Fitting a nanobody to a histidine phosphatase family protein

A tyrosine sits on a helix of our target, a histidine phosphatase family protein from Bacillales, at a site otherwise made of strands and loops. The binder is a nanobody, and each candidate adds one mutation to the running best. The structures and binding outcomes here are all predictions, with no laboratory measurement behind them.

The target sequence is MDIWLIRHGETDWNVSGRVQGWTDIPLNQTGRTQAQKLASYLEGIPFRQIYASDLSRALNTARAIAEKTGTPISTTRRLREQYFGQAEGLLREEKERRFPNGIPGAETPHDVEQRISQFLTDLVATPVQGRVILATHGGVVRAALRWLGQQNEPIDNTSITCLKYEGGAFRITAINATPHLLTPASLPTVSRMDISQHG

The starting nanobody is QVQLVESGGGLVQAEGSLRLSCLVSGDISGFFELGWYRQAPGKQREFVARIFFDDVTLYADSVRGRFTISKDNSKKTLYLQMGSLQPEDTAVYYCRLVSSREYWGQGTQVTVSS

A model of the two together, with the target as the first chain:
Amino acid sequence: MDIWLIRHGETDWNVSGRVQGWTDIPLNQTGRTQAQKLASYLEGIPFRQIYASDLSRALNTARAIAEKTGTPISTTRRLREQYFGQAEGLLREEKERRFPNGIPGAETPHDVEQRISQFLTDLVATPVQGRVILATHGGVVRAALRWLGQQNEPIDNTSITCLKYEGGAFRITAINATPHLLTPASLPTVSRMDISQHG
Amino acid sequence: QVQLVESGGGLVQAEGSLRLSCLVSGDISGFFELGWYRQAPGKQREFVARIFFDDVTLYADSVRGRFTISKDNSKKTLYLQMGSLQPEDTAVYYCRLVSSREYWGQGTQVTVSS
């Protein structure tokens, strides 16, 4: 089984650096554009199912993909971002200043890791071959990678992180891929290639 | 560093065939996709074909049925078999690898005479 973890498109709170958690912040215009580019990039790939966080930023990223691929969506709270409780809406720096020893009643990074590891375990317990999408959040993707021994990875909006389940084990096969942000999806068969160069 | 080197380009008459190769070298632990792109004179680089780590292939509509992408993992080589070539296929062809970042080859020229 191949599992494609997708971080939702950009929101205004991503831009401002505010903690979102379970607060239902929608995609901004950039995030909607990212989601459409991702969907066009994925068009023609056979996916069996999309599992999406029920938070609108993730669900609407998944809906863009479903529209282009014809893949059904199933929503679940198990793919939600880390719950930050009272820190939701704070700047990241304010959260660390006000809650240096943890946020009462919130999830820890370990709680998110346990939640996503159990979801992945349940997912592969079904004797099904194929490719699935998990439309989720940056904290959840990082938690899955930590569970598999990979730490401190950047996870960009609409990035693709791939896991393969084979022989009773998960392997990381790609991290934070954004090929759709480098290749415009503007034409049916001939598209302008948007190549970003770093100096 | 990862390096991509294309070869197999050249001059061919319309309806002819060519096979492009892309040798992948350097320190790489895996990839998300390998692909072929092309850039005609005065035009932007465009998608031709790609193959994912799980062997799913995609083609631009303009080349579907004429071109075949494949890879040989033991040789670390990506291929593009090009058949029924037309003058509109004239371009520089580039190999692309996507992992945590993207890498490009320097390109190989394909010229199709009418």

Residues are numbered sequentially along each chain, not by an antibody scheme. At the start, the nanobody's CDR1 and CDR2 loops meet that tyrosine, the target's Tyr41, along with Trp4 on a nearby strand. CDR3 lies against a target loop carrying Pro179 and Leu182.

Proline in place of Phe32, in CDR1, is strongly disfavored by the calculation. The phenylalanine rests on a largely nonpolar target patch made of Trp4, Tyr41, Ile160, Cys162, Ala174, Ala177 and Pro179. With proline, no reliable complex emerges, perhaps because its small ring cannot cover the patch and also constrains the backbone.

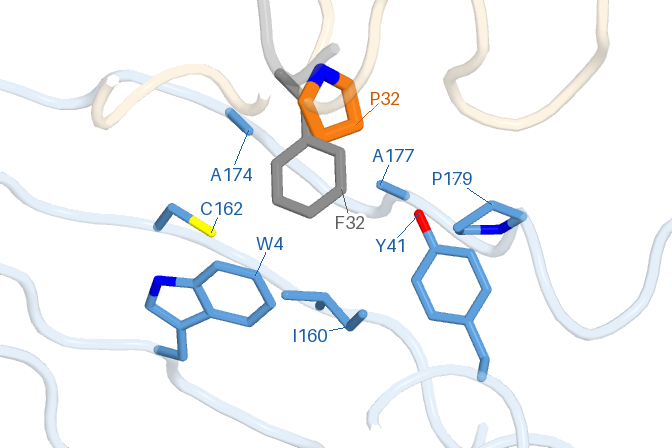
Proline (orange, the new side chain) in place of Phe32 (gray, the old), with target residues including Trp4, Tyr41 and Ile160 in blue. Only one of the repeated predictions is pictured each time, with dashes for its possible hydrogen bonds; a bond that most other predictions lack is treated as absent in the text.

Tryptophan in place of Arg96, in CDR3, is predicted to diminish binding sharply. Arginine donates a hydrogen bond to the backbone of the target's Pro179, which a bulky, rigid indole may be unable to reproduce. The mutant's placement is too uncertain to check.

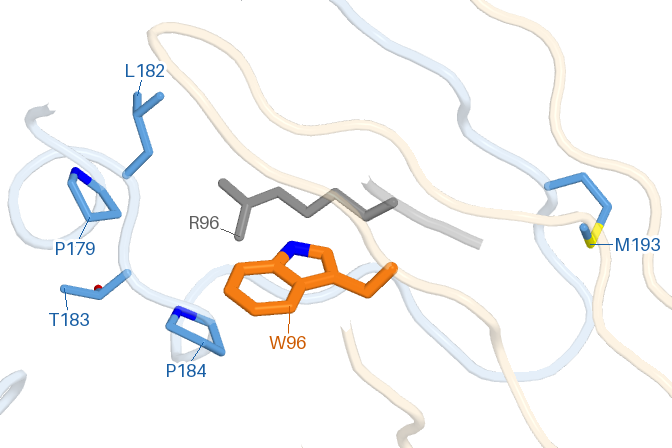
Tryptophan in place of Arg96, with the target's Pro179, Leu182 and Pro184.

Glutamine in place of Phe32 is heavily disfavored too. The nanobody finds no convincing position, plausibly because a polar amide is costly to bury against the target's Trp4 and Ile160.

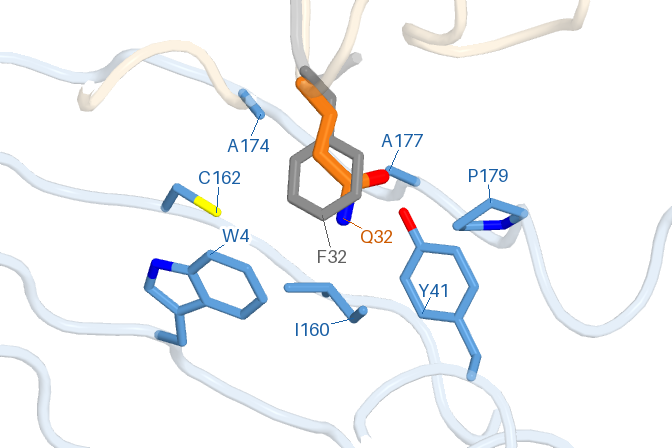
Glutamine in place of Phe32, amid the target's Trp4, Tyr41 and Ile160.

In CDR2, glutamate in place of Leu58 greatly diminishes predicted binding. Leucine lies against the target's Gly44 and Ile45, which offer a carboxylate no compensating charge. That mismatch is a likely cause, though the candidate yields no dependable structure.

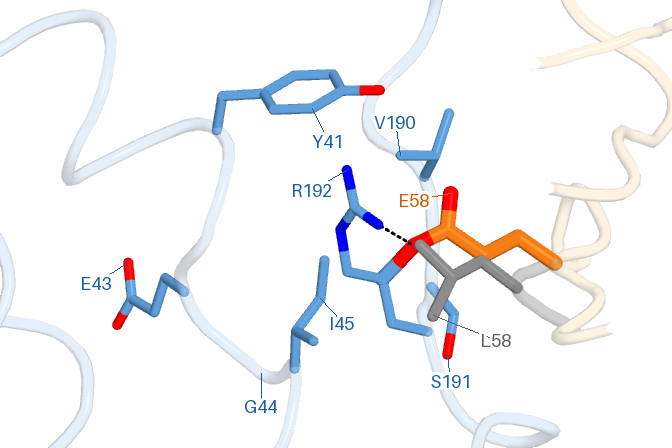
Glutamate in place of Leu58, near the target's Glu43, Gly44 and Ile45.

Isoleucine in place of Glu33, in CDR1, is strongly disfavored. Glutamate both touches the target's Tyr41 and hydrogen-bonds to it. Isoleucine's side chain cannot form such a bond, which may be why the binding arrangement becomes uncertain.

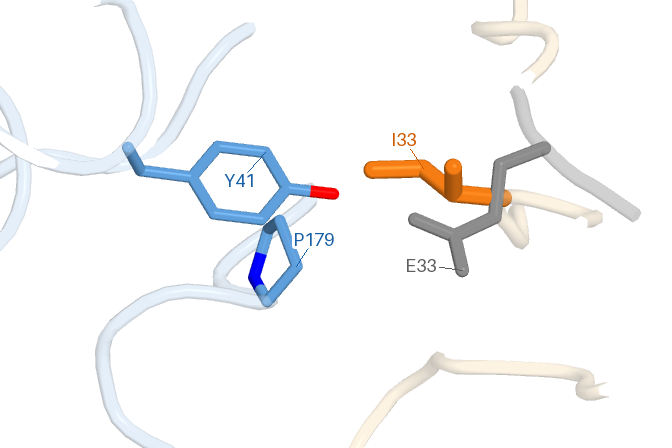
Isoleucine in place of Glu33, with the target's Tyr41 and Pro179.

With histidine in place of Arg50, in CDR2, predicted binding falls steeply. Arginine leans on the target's Tyr41, and the shorter histidine may not reach as well, but there is no trustworthy model to inspect. The starting nanobody remains the running best.

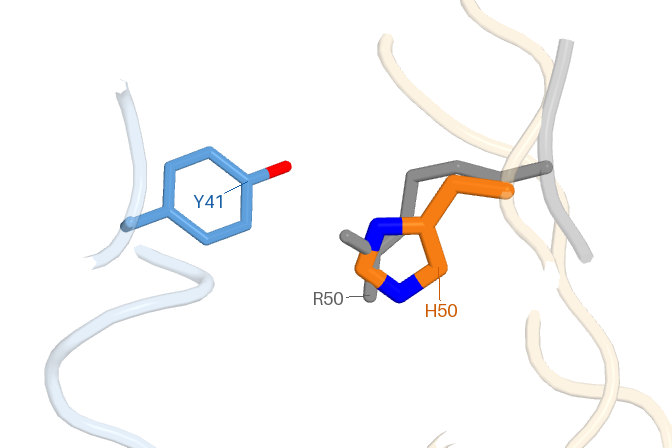
Histidine in place of Arg50, beside the target's Tyr41.

Leucine in place of Phe52, also in CDR2, is predicted to boost binding. Phenylalanine touches the target's Trp4, Tyr41 and Ile45, whereas leucine keeps only Ile45 as the nanobody shifts. A smaller nonpolar side chain may let the surrounding interface settle more comfortably. This candidate becomes the running best.

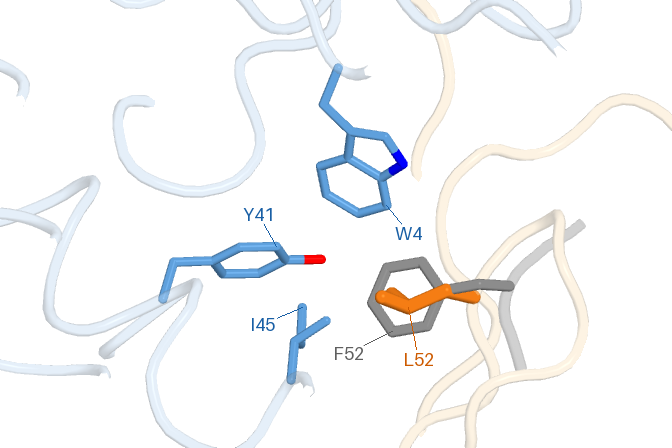
Leucine in place of Phe52, with the target's Trp4, Tyr41 and Ile45.

Serine in place of Phe32 is disfavored by the calculation. It merely grazes the target's Ala177 and Pro179, abandoning the rest of the nonpolar patch. As the nanobody moves, its Leu52 trades the target's Ile45 for Tyr41, and its Phe53 trades Thr173 for Ala174 and Ala177. These adjustments apparently cannot make up for the missing ring.

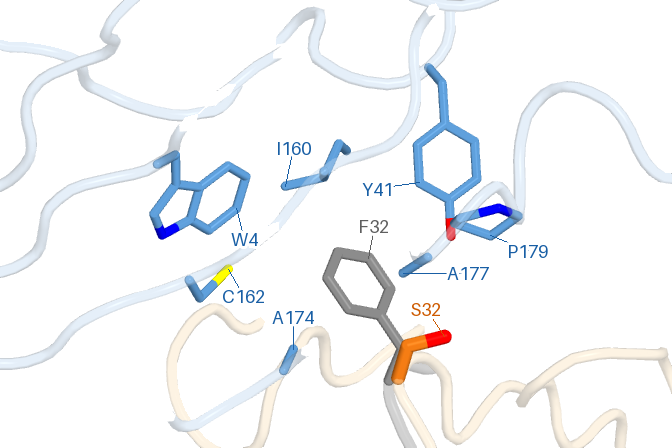
Serine in place of Phe32, with target residues including Trp4, Ala177 and Pro179.

Tyrosine in place of Glu102, in CDR3, is predicted to diminish binding greatly. Like glutamate, it touches the target's Leu182, and it adds packing and hydrogen bonds with the target's Thr178. The nanobody shifts, but the contacts themselves do not explain the loss.

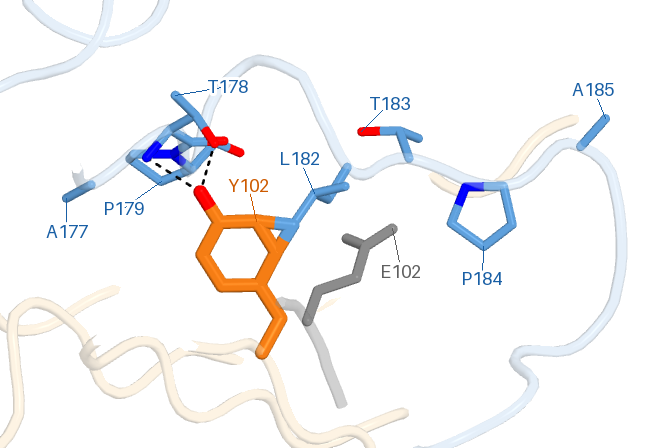
Tyrosine in place of Glu102, near the target's Thr178, Pro179 and Leu182.

Leucine in place of Phe32 is strongly favored by the calculation. It retains the target's Trp4, Tyr41, Ile160, Ala177 and Pro179, giving up Ala174. The nanobody repositions so that the backbone of its Ser29 hydrogen-bonds to the target's Arg171, and the backbone of its Phe31 pairs with that of the target's Thr173. Its Leu52 also gains the target's Trp4, while its Phe53 leaves Trp4 and Cys162. Unlike proline, glutamine or serine, leucine seems to preserve the nonpolar fit, while letting CDR1 approach more closely than phenylalanine does. It joins Leu52 in the running best.

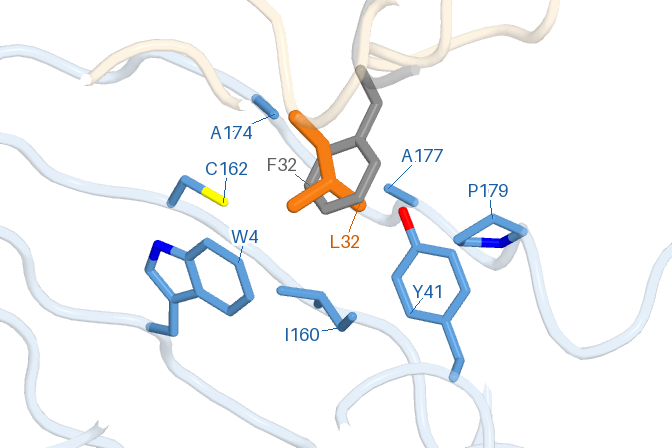
Leucine in place of Phe32, among the target's Trp4, Tyr41, Ile160 and Pro179.

Nearby in CDR1, tyrosine in place of Gly30 diminishes predicted binding. Glycine only brushes the target's Thr173, while tyrosine rests against both Ile172 and Thr173. But the nanobody moves, losing the backbone hydrogen bonds of its Ser29 and Phe31 and a contact between its Phe53 and the target's Lys164. The added bulk probably pries the loop away.

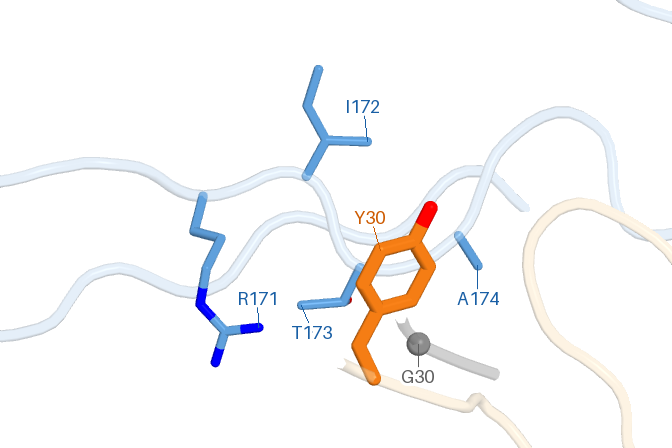
Tyrosine in place of Gly30, along the target's Arg171 to Ala174.

Lysine in place of Ser100, in CDR3, leaves predicted binding about the same. Serine touches the target's Ile175 and hydrogen-bonds to its backbone; lysine, in a shifted complex, forms a salt bridge with the target's Glu153 instead. The exchange appears to break even and is not kept.

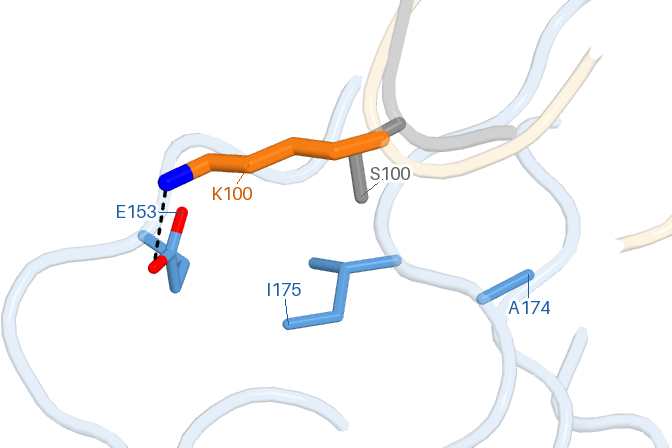
Lysine in place of Ser100, with the target's Glu153, Ala174 and Ile175.

Leucine in place of Ser100 gives predicted binding a boost. It gives up serine's hydrogen bond but spreads across the target's Ile172, Thr173 and Ile175. The nanobody adjusts, so that its Ser99 bonds backbone to backbone with Ile175 and its Arg101 forms a salt bridge with the target's Glu153. In return, its Phe31 loses the bond to Thr173, and its Leu32 and Leu52 leave the target's Tyr41 and Trp4, respectively. A better seated CDR3 seems to outweigh those losses, and the mutation is carried forward.

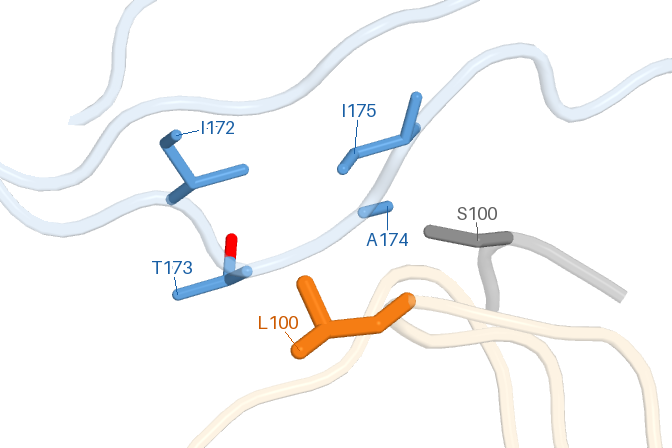
Leucine in place of Ser100, beside the target's Ile172 to Ile175.

Phenylalanine in place of Leu52, a return to the starting residue, is disfavored. The ring keeps the target's Ile45 and regains Trp4, but the nanobody's Arg50 loses a hydrogen bond to the backbone of the target's Tyr41, and its Leu100 loses touch with Thr173. Again, the smaller side chain seems to suit the wider interface, and leucine stays.

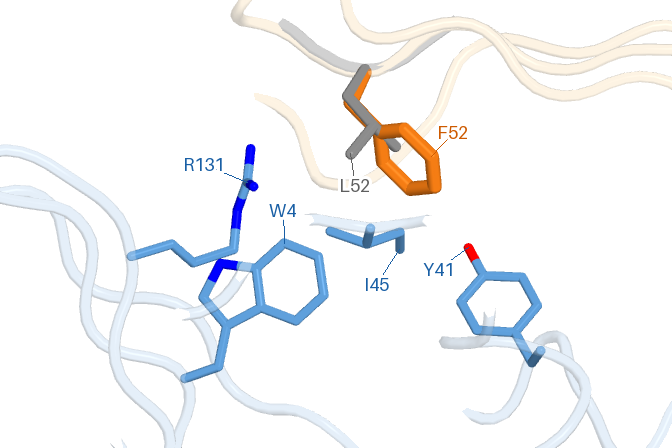
Phenylalanine in place of Leu52, with the target's Trp4, Tyr41 and Ile45.

Threonine in place of Ser99, in CDR3, is predicted to diminish binding severely. Serine's bond to the target's Ile175 uses only backbone atoms, so threonine could in principle keep it, yet no credible complex results. The extra methyl group may crowd the contact or alter the loop's shape.

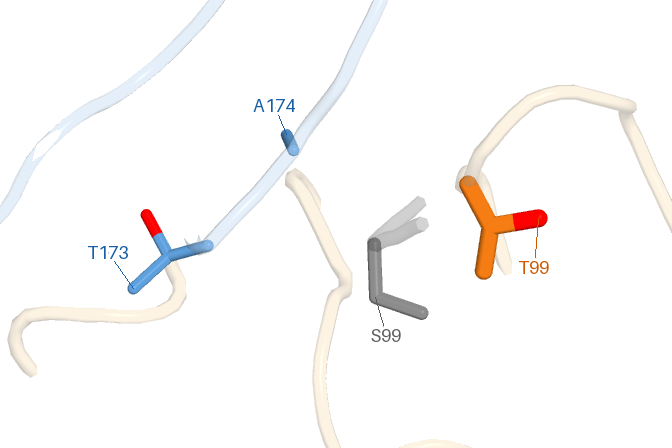
Threonine in place of Ser99, near the target's Thr173 and Ala174.

Tyrosine in place of Arg50 is strongly disfavored by the calculation. It preserves both the packing against the target's Tyr41 and the hydrogen bond to that residue's backbone, and it adds Ile45. The nanobody shifts, however: its Leu52 gains the target's Trp4, while its Leu100 and Trp104 lose the target's Thr173 and Pro188, respectively. Taken with the histidine result, this suggests that arginine's flexibility or charge matters, though the contacts hardly explain so large a drop.

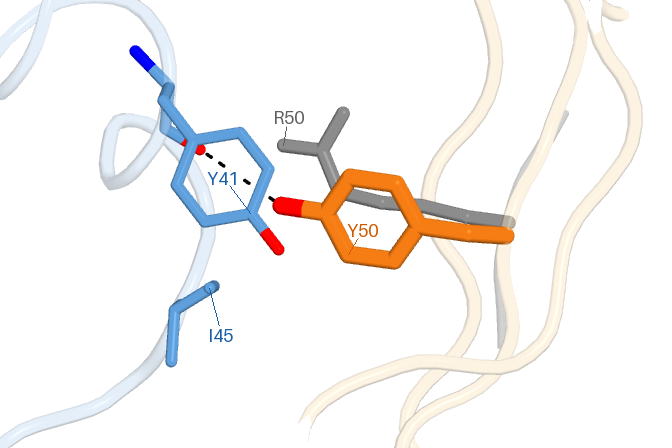
Tyrosine in place of Arg50, with the target's Tyr41 and Ile45.

Tyrosine in place of Phe31, in CDR1, makes essentially no difference to predicted binding. Either ring only skims the target's Thr173, so the added hydroxyl probably has little to do. Elsewhere, the nanobody's Trp104 loses contact with the target's Pro188. The running best keeps phenylalanine.

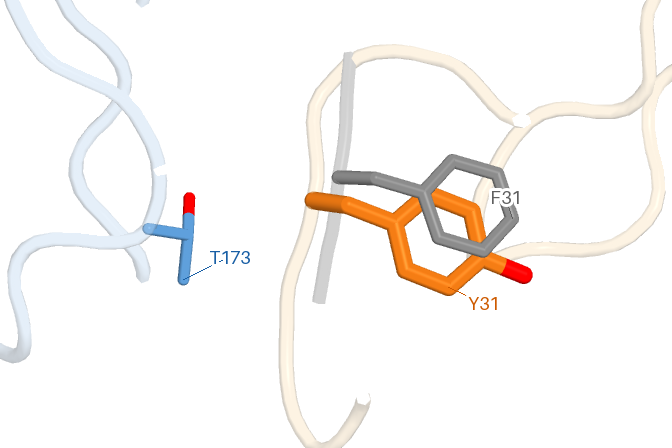
Tyrosine in place of Phe31, next to the target's Thr173.

The best design overall carries leucine in place of each of Phe32, Phe52 and Ser100. The calculation favors it strongly over the starting nanobody and models its interface with confidence.

Its sequence is QVQLVESGGGLVQAEGSLRLSCLVSGDISGFLELGWYRQAPGKQREFVARILFDDVTLYADSVRGRFTISKDNSKKTLYLQMGSLQPEDTAVYYCRLVSLREYWGQGTQVTVSS

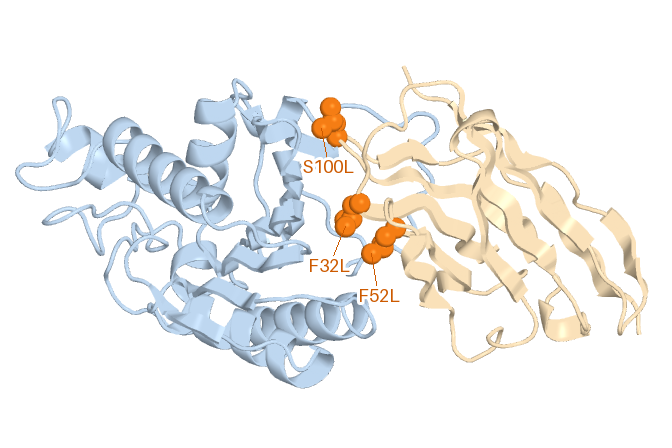
The whole final complex, with the target pale blue, the nanobody pale orange and the side chains that differ from the start as orange spheres.

Against this target, the predictions favor medium-sized nonpolar side chains on the nonpolar patches. The nanobody's Leu32 covers the target's Trp4, Ile160, Cys162 and Pro179, its Leu52 and Leu58 meet Ile45, and its Leu100 lies along Ile172, Thr173 and Ile175. Its framework residues Gln44, Arg45 and Trp104 extend the interface along the target's C-terminal stretch, though no candidate tests them.

Around that core, the favored design keeps Glu33 and Arg50 as hydrogen-bonding partners for the target's Tyr41, and its Asp54 and Arg101 form salt bridges with the target's Arg131 and Glu153. Small residues are preferred at nanobody positions 30 and 99, where the loops come close enough for backbone hydrogen bonds.

The predictions argue against proline or polar side chains at nanobody position 32, negative charge at 58, isoleucine at 33, added bulk at 30 or 99, and the rings tried at 50, 96 and 102. Even at 32 and 52, where phenylalanine touches more of the target, they favor leucine, apparently because it leaves room for the rest of the nanobody to fit.